A minibinder against a Stenotrophomonas RES domain protein

The starting design is a 64-residue minibinder, one strand and three helices, set against a RES domain-containing protein from Stenotrophomonas.

Target: MDEVDEYAHLWDGSDPGWTLNHTRWHSAELALVFAASGPSIKEIVALRSALPTYAARSAAEILSALRGCERVALGTHPAFEARGIADRCRGVGLAVEWVARDVSRYVLSNNVAGSWLIIEDDELARSVYDRAMREGIRVVHTDA

Starting binder: MKTYLVNPKDLEKLKKIAKKIDKDISEEEFIFILQSLNNSKKDKSLSEKFKKIIKELLKFLRKR

Predicted starting complex, target first:
């Protein structure tokens, strides 16, 4: 018996009102760009000022870690968050690369009960969403 | 295996928890956070503010 079968009430008509809410988040993959030798001393000071990850580290530790690194990934963030990160970094003199990406996220809600279903396990959640879509659950699509 | 059914009263409590950390949180930001609860462990790139909010929301949900 598949663990996903425990969620059959979402799509089998026994518990009406379930909707899968799909959001395509406009996002950006961000990176810091340095010279081939890595960040200058001025840029290391800027890193400590702008980014919590670096704020607790000494300039010497950062230099050692980033020597020869011309690109440092900052991850993928929804545009509303990415703009803040980019503005903060650029405001202290760091060069930021912005690569547009779309990121899809899902959550289940019931419009009769007004309830939401949160599945903490990522793999199980994905399996449940995929099965629900194959079984014909109502899907609401939003671009953000 | 942890699955949480969140009724309307609990949803309002989650919004209040989020607003304690970010008073200006928008509905879109709140939806993003709810949609990220199952992905937070793998996404180390989330802002420290969002990570803090997710942690507190999960703490509330796990306590129920």
């Amino acid at each position: 018996m598949d663990e996903v079968d425990e969620y059959a009430h979402l799509w089998d008509g026994s518990d009406p009102g379930w909707t899968l809410n799909h959001t395509r988040w406009h996002s950006a993959e961000l990176a810091l760009v340095f010279a081939a030798s890595g960040p200058s001393i001025k840029e290391i000071v800027a890193l400590r000022s702008a980014l919590p990850t670096y704020a607790a580290r000494s300039a010497a530790e950062i230099l050692s870690a980033l020597r020869g690194c011309e690109r440092v990934a900052l991850g993928t963030h929804p545009a509303f968050e990415a703009r803040g990160i980019a503005d903060r970094c650029r405001g202290v003199g760091l060069a930021v690369e912005w690569v547009a990406r779309d990121v899809s996220r899902y959550v289940l809600s019931n419009n009769v009960a007004g309830s939401w279903l949160i599945i903490e396990d990522d793999e199980l959640a994905r399996s449940v969403y995929d099965r629900a879509m194959r079984e014909g659950i109502r899907v609401v699509h939003t671009d953000a | 295996m942890k699955t949480y059914l969140v009724n309307p009263k609990d949803l309002e409590k989650l919004k209040k928890i989020a607003k304690k950390i970010d008073k200006d949180i928008s509905e879109e930001e709140f939806i993003f956070i709810l949609q990220s609860l199952n992905n937070s462990k793998k996404d180390k790139s989330l802002s420290e503010k969002f990570k803090k909010i997710i942690k507190e929301l999960l703490k509330f949900l796990r306590k129920r």

The binder's strand pairs with the target's backbone at W116, I118 and E120. Its second helix lies across target W25, V107 and W116, while a loop and the third helix reach target F80 and E81. All structures and outcomes here are computed, not measured. Each round mutates the baseline, the best binder so far.

Problem: Would we regret ordering V6→A, L37→I and N38→P, going by predicted binding?

Solution: No, it improves, and this becomes the baseline. A6 keeps its backbone hydrogen bond to target W116 but loses the packing, and I37 still meets target I118. P38 trades target E120 for D122 while staying against A125. Proline may steady this loop, though no mutation is isolated.

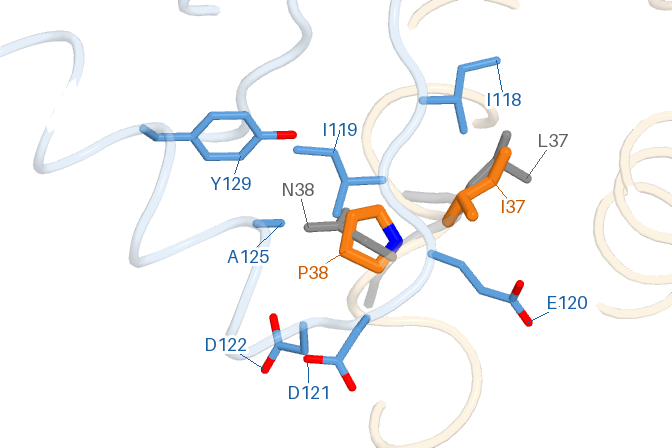
N38→P and L37→I near target I118, D122 and A125, with old side chains gray, new ones orange and the target blue. Each close-up shows one of several predicted models, with close polar atoms joined by dashes; only those that persist from model to model count as bonds in the text.

Problem: Compared with the baseline, do L34→F, F50→Y and R62→Q improve predicted binding?

Solution: No, it is on a par, so the baseline stays. F34 spreads from target W116 onto V107 and I118, and Y50 shifts from target F80 and E81 to H77 and P78. Q62 gives up the salt bridge to target E120. Gains and losses may cancel.

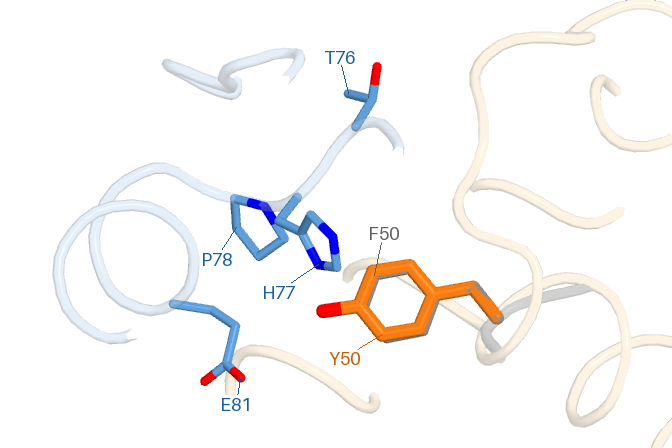
F50→Y near target H77, P78 and E81, with the old binder laid onto the new pose.

Problem: What is the call on P8→H, E28→K and L34→M: keep, cut or indifferent?

Solution: Indifferent; modelled binding is flat. H8 meets target G114 through a backbone hydrogen bond instead of packing. K28 adds target A144 to W25, and M34 adds target I118 to W116. Touching more residues need not help.

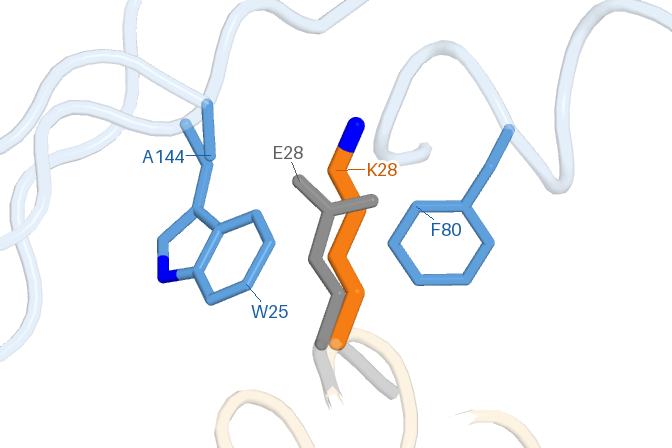
E28→K beside target W25, F80 and A144.

Problem: Do T3→I, L11→M and I31→A tend to improve or spoil predicted binding?

Solution: They tend to spoil it. In the strand, I3 reaches target I119 and L124 but lacks the hydroxyl that bonded to target Y7. M11 still rests on target W116, while A31 loses a faint touch there. Binder Q35 also loses its bond to target N21. The missing polar contacts may outweigh the added packing.

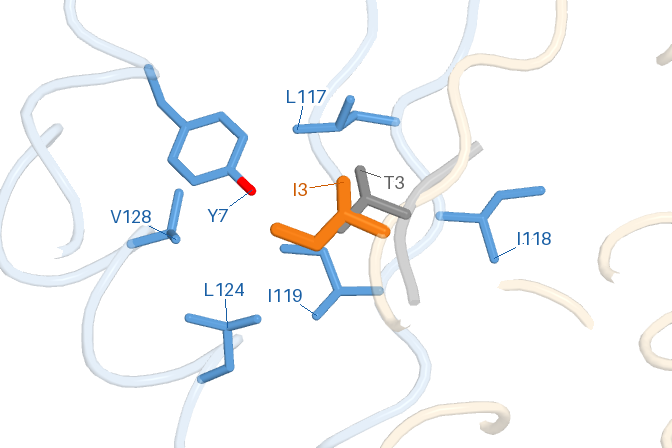
T3→I among target Y7, L117, I119 and L124.

Problem: With K2→M, L11→E and L34→I, is the binder expected to become less sticky?

Solution: No, about equally sticky. M2 keeps the backbone bond to target E120, which needs no particular side chain, and adds packing there. E11 and I34 both remain against target W116, so the pattern changes little.

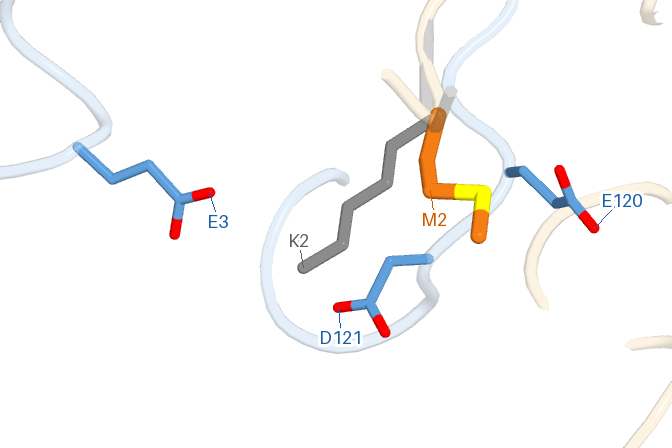
K2→M near target E3, E120 and D121.

Problem: Would the predictions make us regret ordering K2→E, Y4→F and A6→P?

Solution: Not really; binding is essentially unchanged. F4 loses the hydroxyl's bond to target E120 but leans on I118, and P6 packs against target W116 and I118. These residues and E2 all preserve the backbone pairing, which may explain the tolerance.

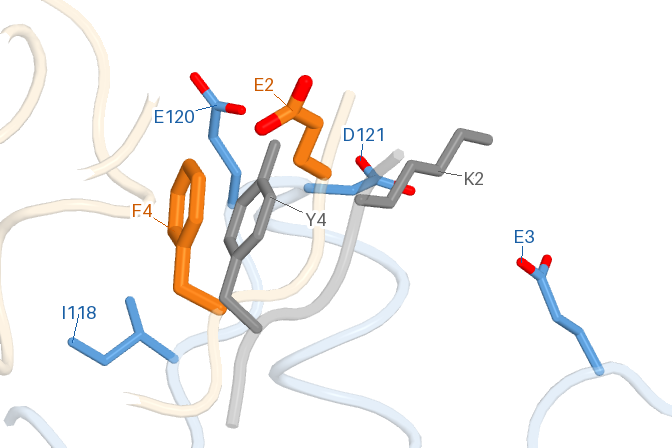
Y4→F and K2→E beside target I118 and E120.

Problem: Against the baseline, does modelled binding improve with E29→Y, Q35→R and F50→L?

Solution: No, it is comparable. In the second helix, R35 keeps glutamine's hydrogen bond to target T23 but loses those to N21 and W25. L50 lets go of target F80 and E81, while Y29 covers both, plus P78. The tyrosine may stand in for the lost ring.

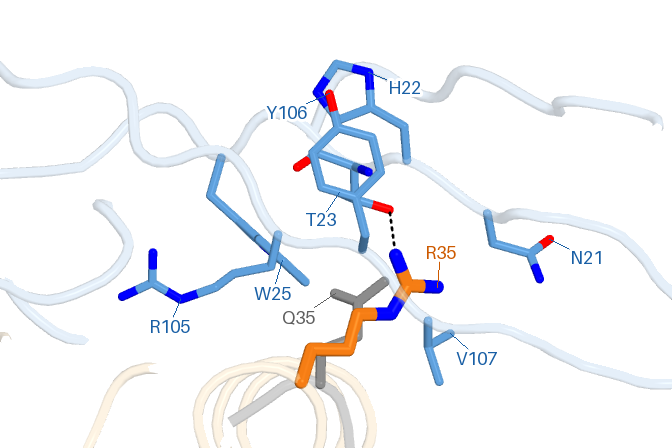
Q35→R among target N21, T23, W25 and R105.

Problem: Keep, cut or indifferent on N7→E, L11→S and Q35→L?

Solution: Cut; predicted binding worsens. E7 stays peripheral, and the small S11 hardly reaches target W116. L35 packs against target W25, R105 and V107 but cannot make glutamine's hydrogen bonds. Covering polar groups without bonding to them could be costly, though the blame may be shared.

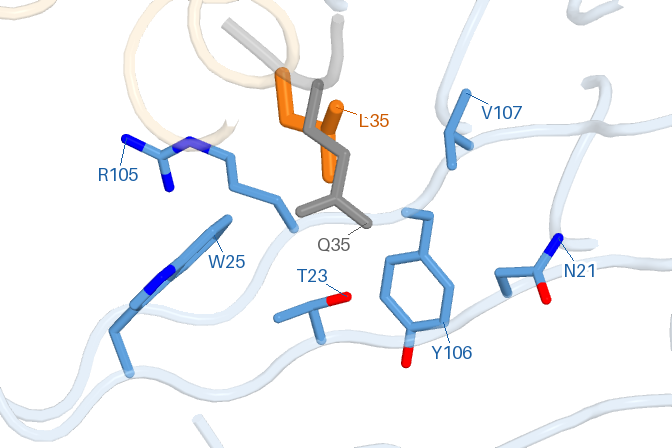
Q35→L among target N21, T23, W25 and V107.

Problem: Are K2→R, I37→M and R62→Q expected to improve or spoil binding?

Solution: Seemingly neither. R2 retains the backbone bond to target E120, and M37 stays on target I118. Q62 again removes the salt bridge to target E120 without a net penalty, suggesting that this charge pair is dispensable.

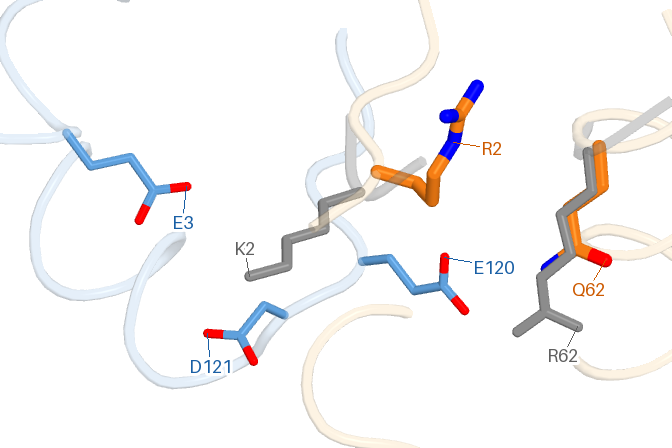
K2→R and R62→Q near target E120 and D121.

Problem: Do F32→L, S36→D and F50→K make the modelled binder less sticky?

Solution: Yes, less sticky. D36 gains a salt bridge to target R105, but L32 withdraws from target P78 and F80, and K50 has no stable partner. Removing both rings from this hydrophobic patch probably costs more than the charge pair returns.

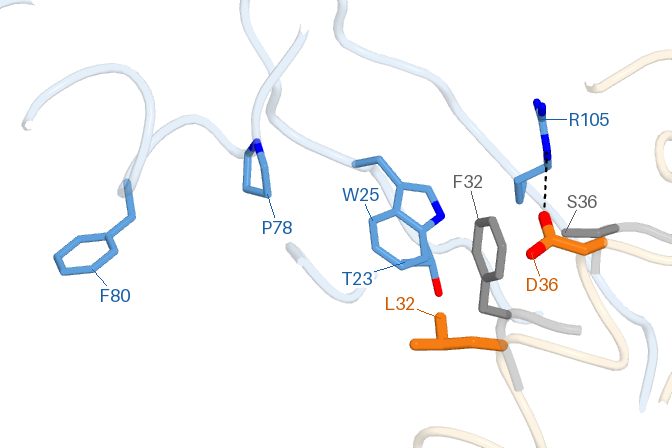
F32→L and S36→D near target W25, P78, F80 and R105.

Problem: Would we regret ordering K2→Q, I31→F and L61→N, as far as predicted binding goes?

Solution: Probably; it gets worse. Q2 keeps its backbone bond, and F31 gains packing on target W25, V107 and W116. In the third helix, polar N61 nearly loses target I118. Since position 2 tolerates other changes, that loss or the bulk of F31 is the likelier cause.

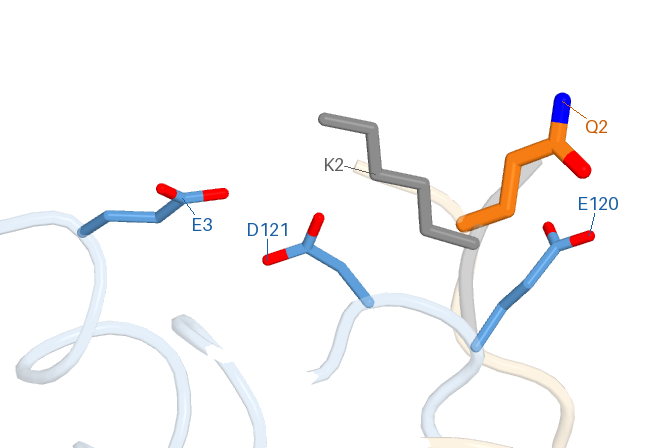
K2→Q near target E3, E120 and D121.

Problem: Relative to the baseline, is computed binding better with E29→D, Q35→V and S47→R?

Solution: No, it declines. The shorter D29 leaves target F80, and R47 loses serine's hydrogen bond to target E81. V35 adds packing on target W116 but forfeits glutamine's hydrogen bonds. Binder F32 also slips off target P78 and F80, so several losses could contribute.

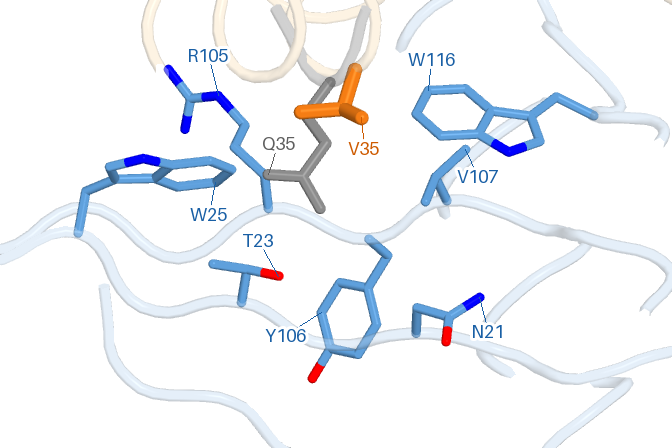
Q35→V among target T23, W25, V107 and W116.

Problem: Should we keep, cut or shrug at N7→S, P8→N and Q35→A?

Solution: Shrug; predicted binding is flat. S7 remains marginal, and N8 adds a backbone bond to target G114. A35 loses glutamine's hydrogen bonds yet still packs on target R105, Y106 and V107. Those bonds therefore seem nonessential. Leucine and valine both lose Y106, so their shape, or their companion mutations, may explain the difference.

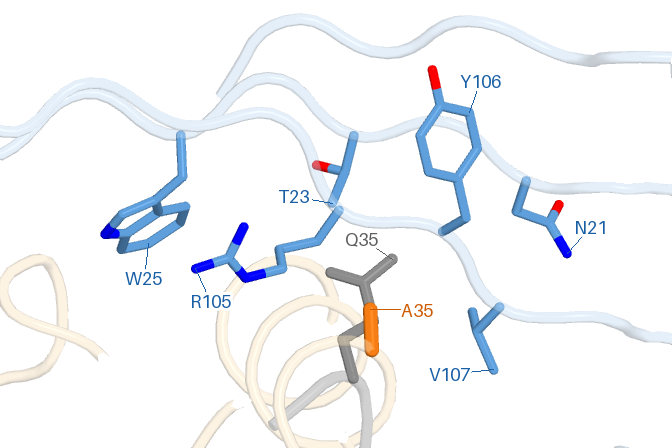
Q35→A beside target R105, Y106 and V107.

Problem: Do Y4→L, E28→R and N39→L tend to help or spoil modelled binding?

Solution: Apparently neither. L4 keeps the strand pairing with target I118 but drops the hydrogen bond to E120. R28 extends from target W25 to F80 and A144, and L39 settles against target R105 and D122. The extra packing brings no net gain.

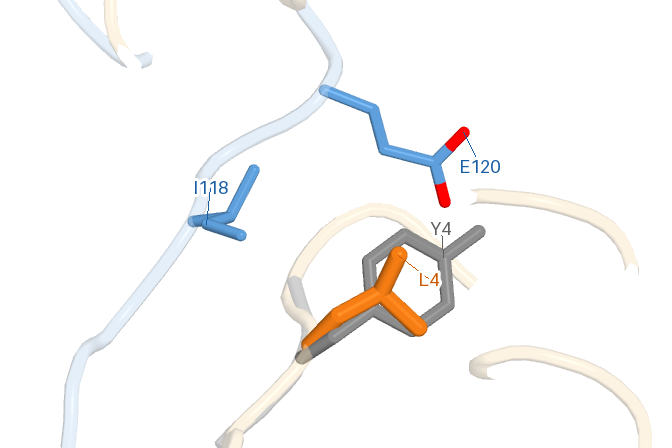
Y4→L beside target I118 and E120.

Problem: With L34→I, K44→E and L57→F, is the binder predicted to become less sticky?

Solution: No, stickier, and this becomes the baseline. I34 adds target I118 to W116, and binder F30 now meets W116 too. Neither position 44 nor 57 holds a steady target contact, before or after. Because L34→I also appears in an earlier neutral round, the contacts do not fully explain the gain; the other mutations may act through the binder's fold or charge.

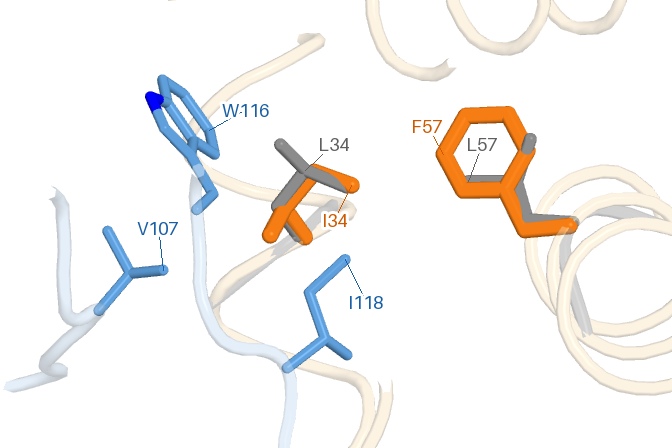
L34→I and L57→F, with target V107, W116 and I118.

Problem: On predicted binding, would we regret ordering T3→V, L46→M and F50→Q?

Solution: Probably; it gets worse. V3 gains target I119 but, like isoleucine, cannot hydrogen-bond to Y7. Position 46 stays out of contact, and Q50 abandons target F80 and E81. Either the lost hydroxyl or the lost ring could be responsible.

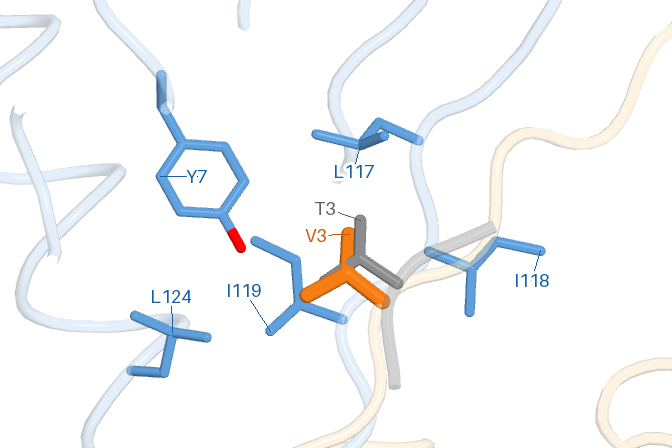
T3→V among target Y7, L117 and I119.

Problem: Compared with the baseline, do M1→S, S45→A and F50→M improve expected binding?

Solution: No, it declines. S1 hydrogen-bonds to target E3 but gives up packing on L124. A45 loses the loop's hydrogen bonds to target T76 and H77, and M50 retains target F80 but not E81. Loosening that loop is one plausible cause.

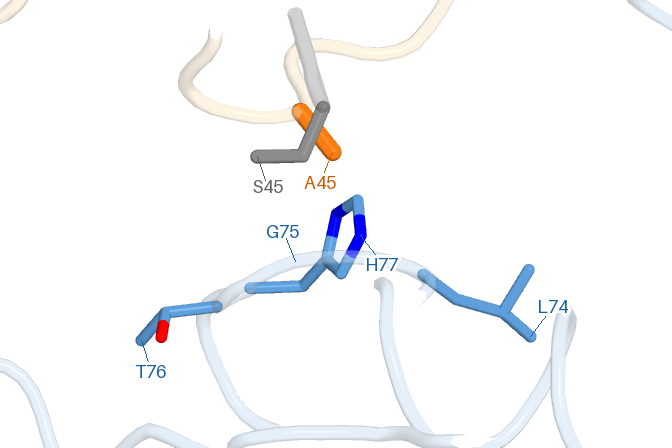
S45→A beside target G75, T76 and H77.

The best design carries V6→A, L37→I and N38→P, together with L34→I, K44→E and L57→F. It is predicted to bind better than the start, with a confidently modelled interface.

Final binder: MKTYLANPKDLEKLKKIAKKIDKDISEEEFIFIIQSIPNSKKDESLSEKFKKIIKEFLKFLRKR

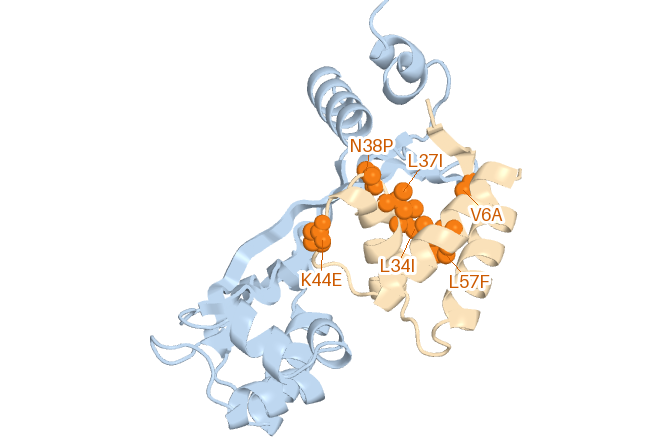
The final complex, with the target pale blue, the binder pale orange and side chains that differ from the start as orange spheres.

What does this target want? The predictions favor a strand whose positions 2, 4 and 6 pair with target E120, I118 and W116. Those side chains can vary, while position 3 seems to prefer threonine, whose hydroxyl reaches target Y7. They favor hydrophobic side chains at binder 34, 37 and 61 around target W116 and I118, with proline at 38 against target D122 and A125.

Across the interface, they favor aromatic rings at binder 32 and 50 against target F80, and serines at 45 and 47 bonding to target T76 and E81. Glutamine at 35 suits the polar groups of target N21, T23 and W25, although arginine and alanine are tolerated.

Changes to avoid, judging from the weaker predictions, are leucine or valine at 35, isoleucine or valine at 3, alanine or phenylalanine at 31, asparagine at 61, and lysine, glutamine or methionine at 50. Every round changes several residues together, so these preferences remain inferences.